Client: The site on my target, a DUF3224 domain-containing protein from Streptomycetaceae, mixes aromatic, aliphatic and polar groups across strands and loops. How does a nanobody cover the greasy parts without burying polar groups unpaired?

The target is: MTQMRIQATFVVDVWDGTDDDQVDGGPVTGRVELTKTYTEGDVKGSATGHMVTTQGPGGAAYVAQERVTGIMGGRTGTFVLEHRATQVPGTDPVTWAGIVPGSGTGELAGVSGEGSLGHGTLDLQVEFATDGAA

The starting nanobody is: QLQLQESGPGLVKPSETLSLTCTVSGGSIIEIFYAYGWIRQPPGKGLEWIGHIDFMAATKYNPSLENRVTISVDTSKNQFSLKLSSVTAADTAVYYCARKRFGRREFDHRGQGTLVTVSS

Co-folded model of the target and the binder:
Amino acid sequence: MTQMRIQATFVVDVWDGTDDDQVDGGPVTGRVELTKTYTEGDVKGSATGHMVTTQGPGGAAYVAQERVTGIMGGRTGTFVLEHRATQVPGTDPVTWAGIVPGSGTGELAGVSGEGSLGHGTLDLQVEFATDGAA
Amino acid sequence: QLQLQESGPGLVKPSETLSLTCTVSGGSIIEIFYAYGWIRQPPGKGLEWIGHIDFMAATKYNPSLENRVTISVDTSKNQFSLKLSSVTAADTAVYYCARKRFGRREFDHRGQGTLVTVSS
Repeated sequence: MTQMRIQATFVVDVWDGTDDDQVDGGPVTGRVELTKTYTEGDVKGSATGHMVTTQGPGGAAYVAQERVTGIMGGRTGTFVLEHRATQVPGTDPVTWAGIVPGSGTGELAGVSGEGSLGHGTLDLQVEFATDGAA
Repeated sequence: QLQLQESGPGLVKPSETLSLTCTVSGGSIIEIFYAYGWIRQPPGKGLEWIGHIDFMAATKYNPSLENRVTISVDTSKNQFSLKLSSVTAADTAVYYCARKRFGRREFDHRGQGTLVTVSS
């Protein structure tokens, strides 16, 4: 088992959102299809993902999953990243991110980890399976 | 209530860099699901989108300007900025900072605008 702090930056390339019907006086809920490119740091590659959202005057939140394809910590493969954010107006968002257990493929088989998202940044504490494939 | 206020020099010499700041109040520049950006209106012409930065810190720019444009954020001051390099008279316009819901075309808030004239 090899542990590594993974730090990376990303950009969102595609954001294709659809709002649900809005209840009068209530928040808007919706769905988003997105793609990302991981540009610098310990993750390089691309991702395709889905997000569900709620946005209103009392706060906002999302939950998302995305499949990342590329290289993480020098290991080539794919994994699924789950992440979420919640925000109360006037505060910074509270975020979390985690690698979905069992989602790793290739040299990322058996990978696990969790952490948070910042403004265009990903910060995870990751555990790789011992030696990868050695 | 969300308010956007442009600031910066109203006169810029040709070949220099146009630099504007937008101060956001009544909202957070890093509020999830929003993007903040710049549009401009040259005299007698329609609105032209310049670019924006979203809540994930991704930037997008108008392809016709992208070689000259930088948008950046100062989260500690709740501000974002525009730098447009190598200006010419064609860059004379009223510049607006604006907010939109990320992934939508429609802006939902806009500043009052500031005229920037490019002249020697």

Consultant: We can compare each mutant with the current lead, the best design so far. All structures and effects here come from computer predictions of the interface, not from measurements. Numbering is sequential along each chain and follows no antibody scheme.

Client: In the binder's CDR1, I30 rests against target loop residues D92, P93 and H119. Does I30V gain or lose affinity?

Consultant: Neither, by prediction, so the starting design remains the lead. Valine gives up D92 but keeps P93 and H119, which suggests that a shorter hydrocarbon suffices.

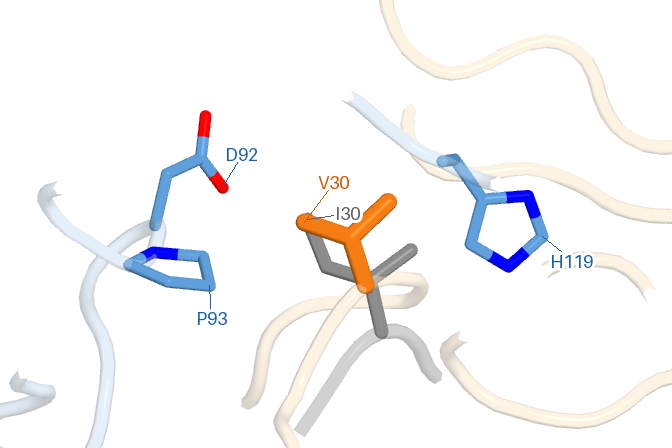
I30V beside target D92, P93 and H119, with the old side chain gray, the new one orange and target residues blue. These views use one predicted model apiece and draw its polar contacts as dashes; the description keeps to bonds found in a majority of the models.

Client: Binder I32 contacts target A60, A61, A85, Q87 and P93. M56, in CDR2, meets target F10, V12 and W15, with a backbone hydrogen bond to G120. Is I32L with M56I tolerated?

Consultant: Yes, with predicted affinity about unchanged, and the lead stays. L32 trades target A61 for Y62, while I56 keeps only V12 and W15. Both substitutions may be harmless, or their effects may cancel.

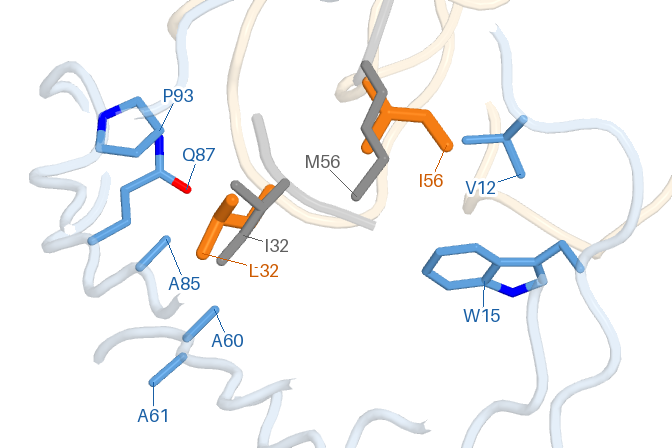
I32L and M56I among target V12, W15, A60, A85, Q87 and P93.

Client: Binder F55, in CDR2, lies against target W15, and R104, in CDR3, grazes target D19. Does F55Y with R104Q make a stronger partner?

Consultant: No, a weaker one is predicted, and it is set aside. The mutant has no reliable placement, so contacts cannot explain why. Burying a hydroxyl or removing a charge near D19 could each be costly.

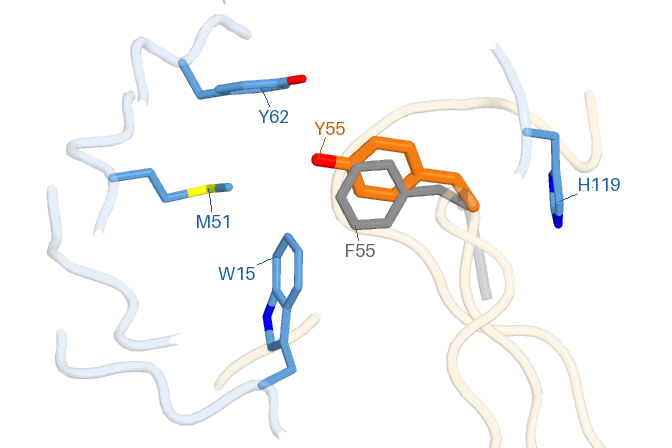
F55Y with target W15, M51, Y62 and H119.

Client: Binder F33, in CDR1, sits among target W15, T53, Q55, A60, A61 and Y62. Any benefit from F33Y together with F55T, which replaces another ring touching W15?

Consultant: None. The pair is a large predicted liability, and its binding geometry is uncertain. Both substitutions add polarity to hydrophobic contacts, a plausible cause, but their effects cannot be separated.

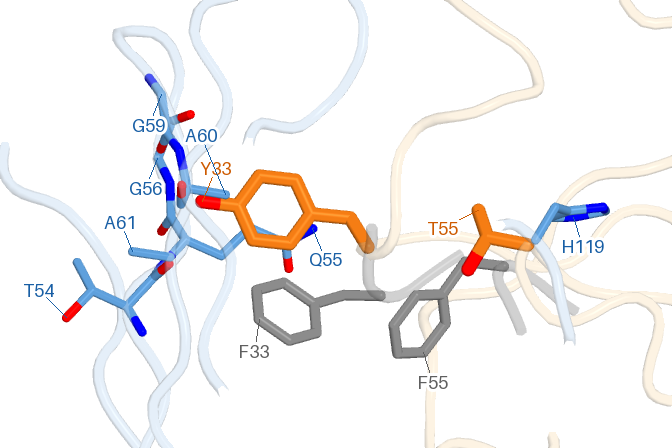
F33Y and F55T laid onto the earlier design's pose, near target Q55, A60, A61 and H119.

Client: Binder A58, in CDR2, only brushes target V12. Does A58R hurt binding when combined with I32L, at the position between target A60, A85 and P93?

Consultant: No, the pair is predicted to help, and it becomes the current lead. L32 again reaches target Y62 and keeps its backbone hydrogen bond to Q87. R58 skims target V12 through W15, while binder M56 loses target F10. Since I32L brings no gain alongside M56I, arginine may contribute, but neither substitution appears alone.

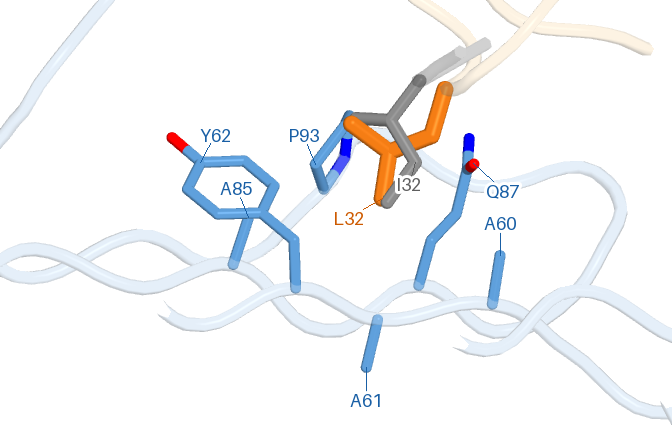
I32L among target A60, A61, Y62, A85, Q87 and P93.

Client: In this lead, binder I30 touches target D92, P93 and H119, and F33 touches target T53, Q55 and A60. Is I30T with F33L expected to increase affinity?

Consultant: No, a decrease is expected, so neither is kept. T30 retains only H119, and L33 loses A60 despite gaining a backbone hydrogen bond to Q55. Binder I53 and V73 also leave target H119. Thinner hydrophobic packing is the likely cost.

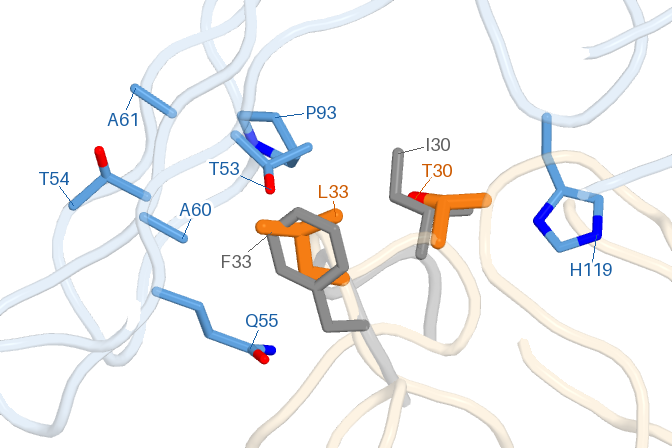
I30T and F33L with target T53, Q55, A60, P93 and H119.

Client: Does I30L alone, at that same D92, P93 and H119 patch, gain or lose affinity?

Consultant: The prediction shows neither gain nor loss, and the lead stands. Like valine, leucine holds target P93 and H119 without D92, so the exact hydrocarbon shape seems to matter little.

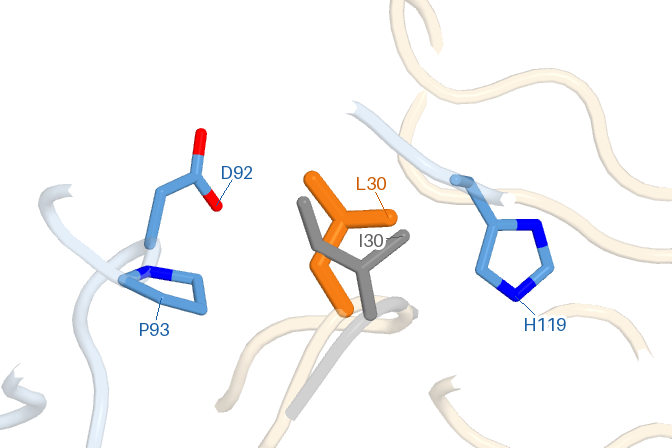
I30L beside target D92, P93 and H119.

Client: Binder M56 now lies on target V12 and W15. Is M56E tolerated?

Consultant: No, predicted affinity falls sharply. Glutamate shifts to target F10 and H119 and hydrogen-bonds to the backbone of H119 and G120, while binder I53 and D54 lose their hold on H119. The new bonds probably cannot repay the cost of stripping water from a charge and abandoning V12 and W15.

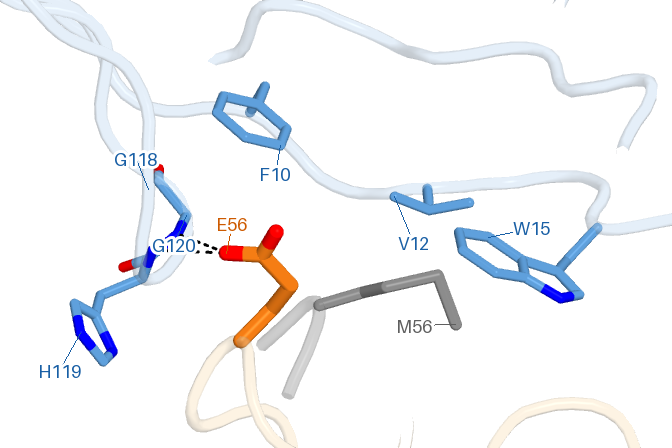
M56E with target F10, V12, W15, H119 and G120.

Client: Binder G27, in CDR1, hardly reaches target G90. Does G27N give the target a stronger partner?

Consultant: No, an equivalent one in the model, and it is not carried forward. Asparagine hydrogen-bonds to the G90 backbone, while binder I30 loses target D92. A bond at the rim may do little more than replace one to water.

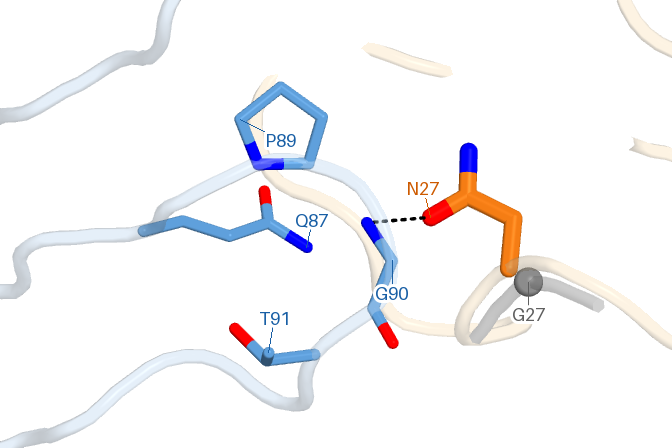
G27N near target Q87, P89, G90 and T91.

Client: Any benefit from I30T by itself, replacing the isoleucine against target D92, P93 and H119?

Consultant: None. It is a severe predicted liability, with no dependable pose. Similarly sized valine is tolerated in the starting design, so threonine's hydroxyl is the likely trouble. The contacts do not explain why the loss is smaller when F33L accompanies it.

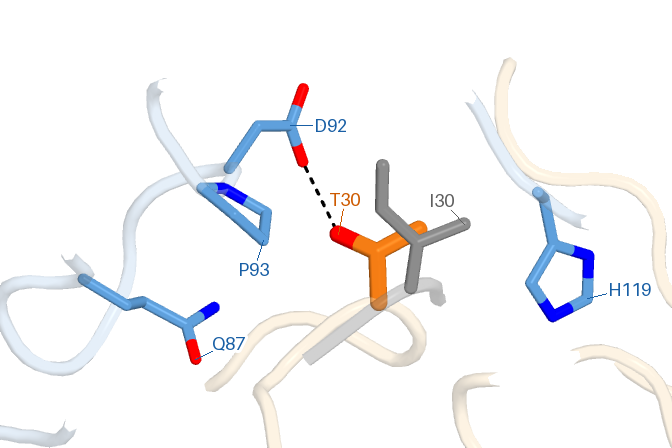
I30T with target Q87, D92, P93 and H119.

Client: Take I30V at that patch, plus F33Q in place of the ring on target T53, Q55 and A60. Does that hurt binding?

Consultant: Yes, predicted binding suffers badly, and the mutant cannot be placed with confidence. I30V is neutral in the starting design, so suspicion falls on exchanging an aromatic ring for a polar amide.

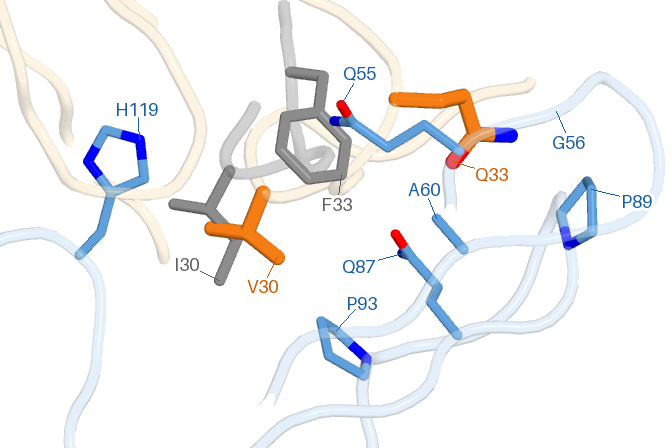
I30V and F33Q near target Q55, A60, Q87, P93 and H119.

Client: Binder E31, in CDR1, leans on target Q87, and binder F55 on target W15. Should E31S with F55Y increase affinity?

Consultant: No, a large decrease is expected, and there is no trustworthy pose to interpret. Both mutants containing F55Y fare worse, which hints that the hydroxyl is unwelcome, although each carries a second substitution.

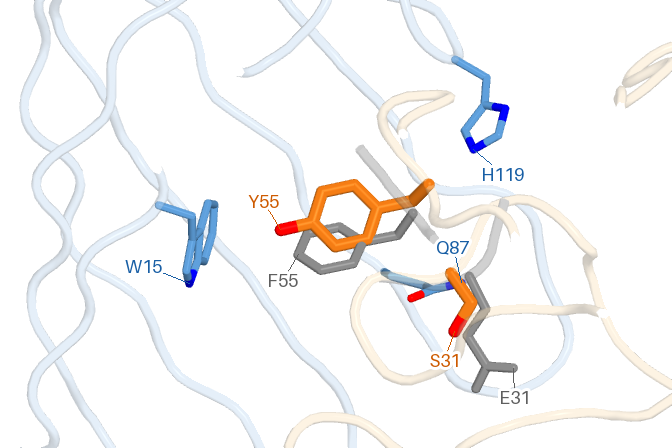
E31S and F55Y laid onto the earlier design's pose, with target W15, Q87 and H119.

Client: Binder F102, in CDR3, also contacts target W15. Does F102V gain or lose affinity?

Consultant: It gains predicted affinity and joins the current lead. Valine still touches W15, while binder L32 adds target A61 and binder R58 settles onto target V12. The smaller side chain may let the other loops seat more closely.

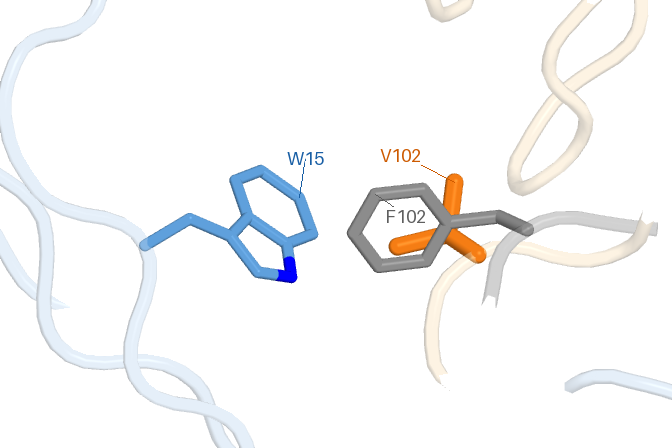
F102V beside target W15.

Client: Binder M56 covers target V12 and W15, and R58 shares V12. Is M56F with R58K tolerated?

Consultant: No, computed affinity drops, and the lead is unchanged. F56 adds target F10, M51 and Y62, and K58 hydrogen-bonds to the V12 backbone, while binder L32 loses target A61. The contacts do not readily explain this result: touching more residues need not mean fitting better.

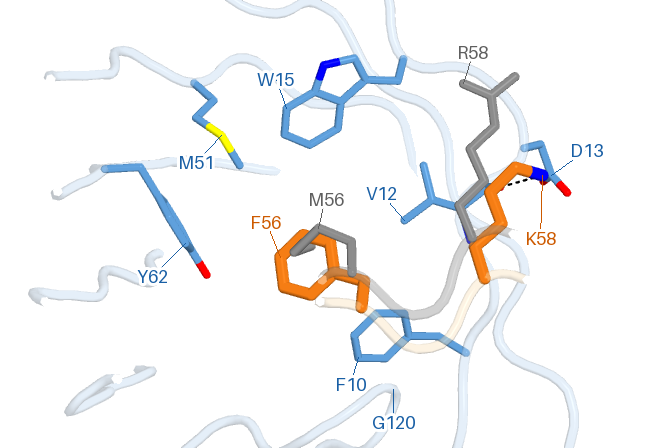
M56F and R58K among target F10, V12, W15, M51 and Y62.

Client: Binder S28, in CDR1, hydrogen-bonds to target D92, and R58 rests on target V12. Does S28M with R58Q make a stronger partner?

Consultant: Yes, a stronger one is predicted, and it becomes the current lead. M28 lies along target G90, T91 and D92. Q58 contacts target V11 and V12 and hydrogen-bonds to the backbone of F10 and V12. Binder I30, Y34 and A57 gain interactions with target Q87, Q55 and H119, respectively, although binder I30 leaves D92 and E31 leaves Q87. An amide can both donate and accept hydrogen bonds, which probably suits exposed strand backbone, but either substitution could supply the gain.

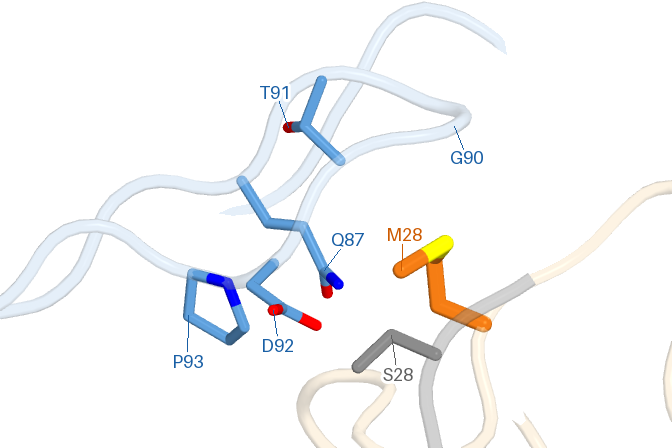
S28M with target Q87, G90, T91, D92 and P93.

Client: Binder A57, in CDR2, touches target H119 and bonds to it through the backbone, while Q58 holds the target's F10 to V12 stretch. Any benefit from A57K with Q58K?

Consultant: None. The modelled penalty is large. K57 still touches H119 but loses the hydrogen bond, and K58 keeps only the bond to V12. CDR1 also sheds contacts with target Y62, D92 and P93. Disrupted backbone pairing may unsettle the wider interface.

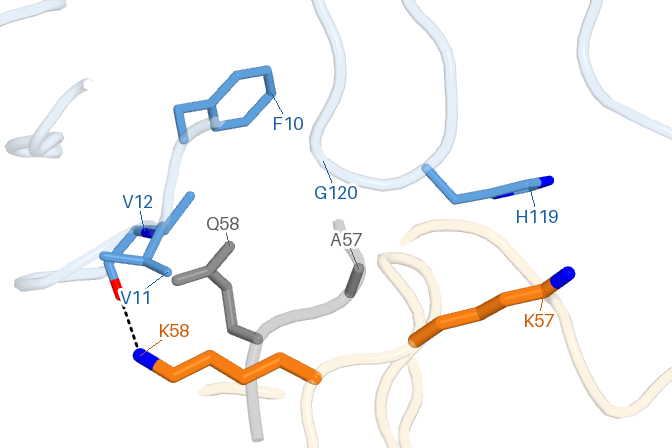
A57K and Q58K near target F10, V11, V12, H119 and G120.

Client: Binder R101, in CDR3, forms a salt bridge with target D19 and a hydrogen bond to target Q55. Is R101P expected to increase affinity alongside A57T, at the H119 contact?

Consultant: No, a steep decrease is expected. T57 still touches and hydrogen-bonds to H119, but P101 makes no lasting contact. Binder L32, D54 and M56 lose interactions with target Y62, H119 and W15, respectively. Losing arginine's polar links and constraining the loop are plausible causes, though threonine may share the blame.

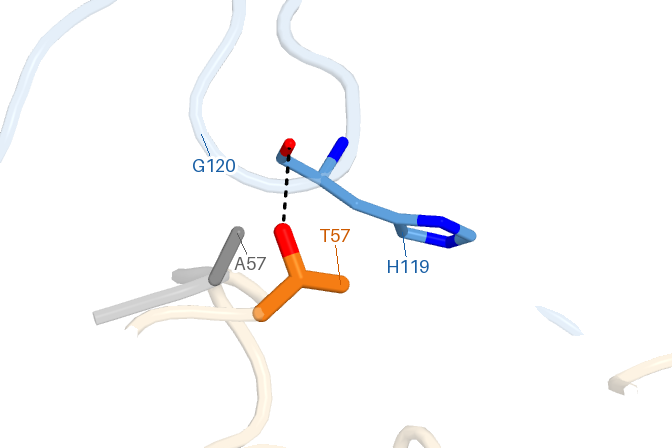
A57T beside target H119 and G120.

Client: Which design ranks highest overall?

Consultant: The one carrying S28M, I32L, A58Q and F102V relative to the start. Its predicted binding is far better than the starting design's, and its interface is modelled with confidence.

Its sequence is: QLQLQESGPGLVKPSETLSLTCTVSGGMIIELFYAYGWIRQPPGKGLEWIGHIDFMAQTKYNPSLENRVTISVDTSKNQFSLKLSSVTAADTAVYYCARKRVGRREFDHRGQGTLVTVSS

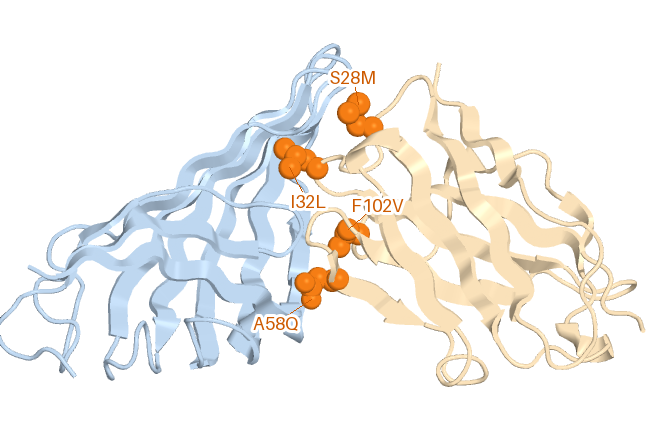
The whole final complex, with the target pale blue, the binder pale orange and side chains that differ from the start as orange spheres.

Client: What does this target want from a binder?

Consultant: The predictions favor a hydrophobic center edged with well-placed polar groups. In CDR1, that means isoleucine, valine or leucine at 30 against target P93 and H119, an aliphatic residue such as leucine at 32 near target A85 and Q87, and phenylalanine at 33 over the strands. Around target W15, they favor binder F55, a flexible nonpolar residue such as M56, and valine over phenylalanine at 102.

At the edges, the favored combination has binder M28 along the target's G90 to D92 loop, a small A57 beside target H119, Q58 pairing with strand backbone, and R101 reaching target D19. Much of that evidence comes from paired substitutions, so individual credit is uncertain.

The clearest things to avoid are threonine at 30 and glutamate at 56. More tentatively, the predictions disfavor polar replacements at 33 and 55, a bulky ring at 56, lysine at 57 or 58, and proline at 101.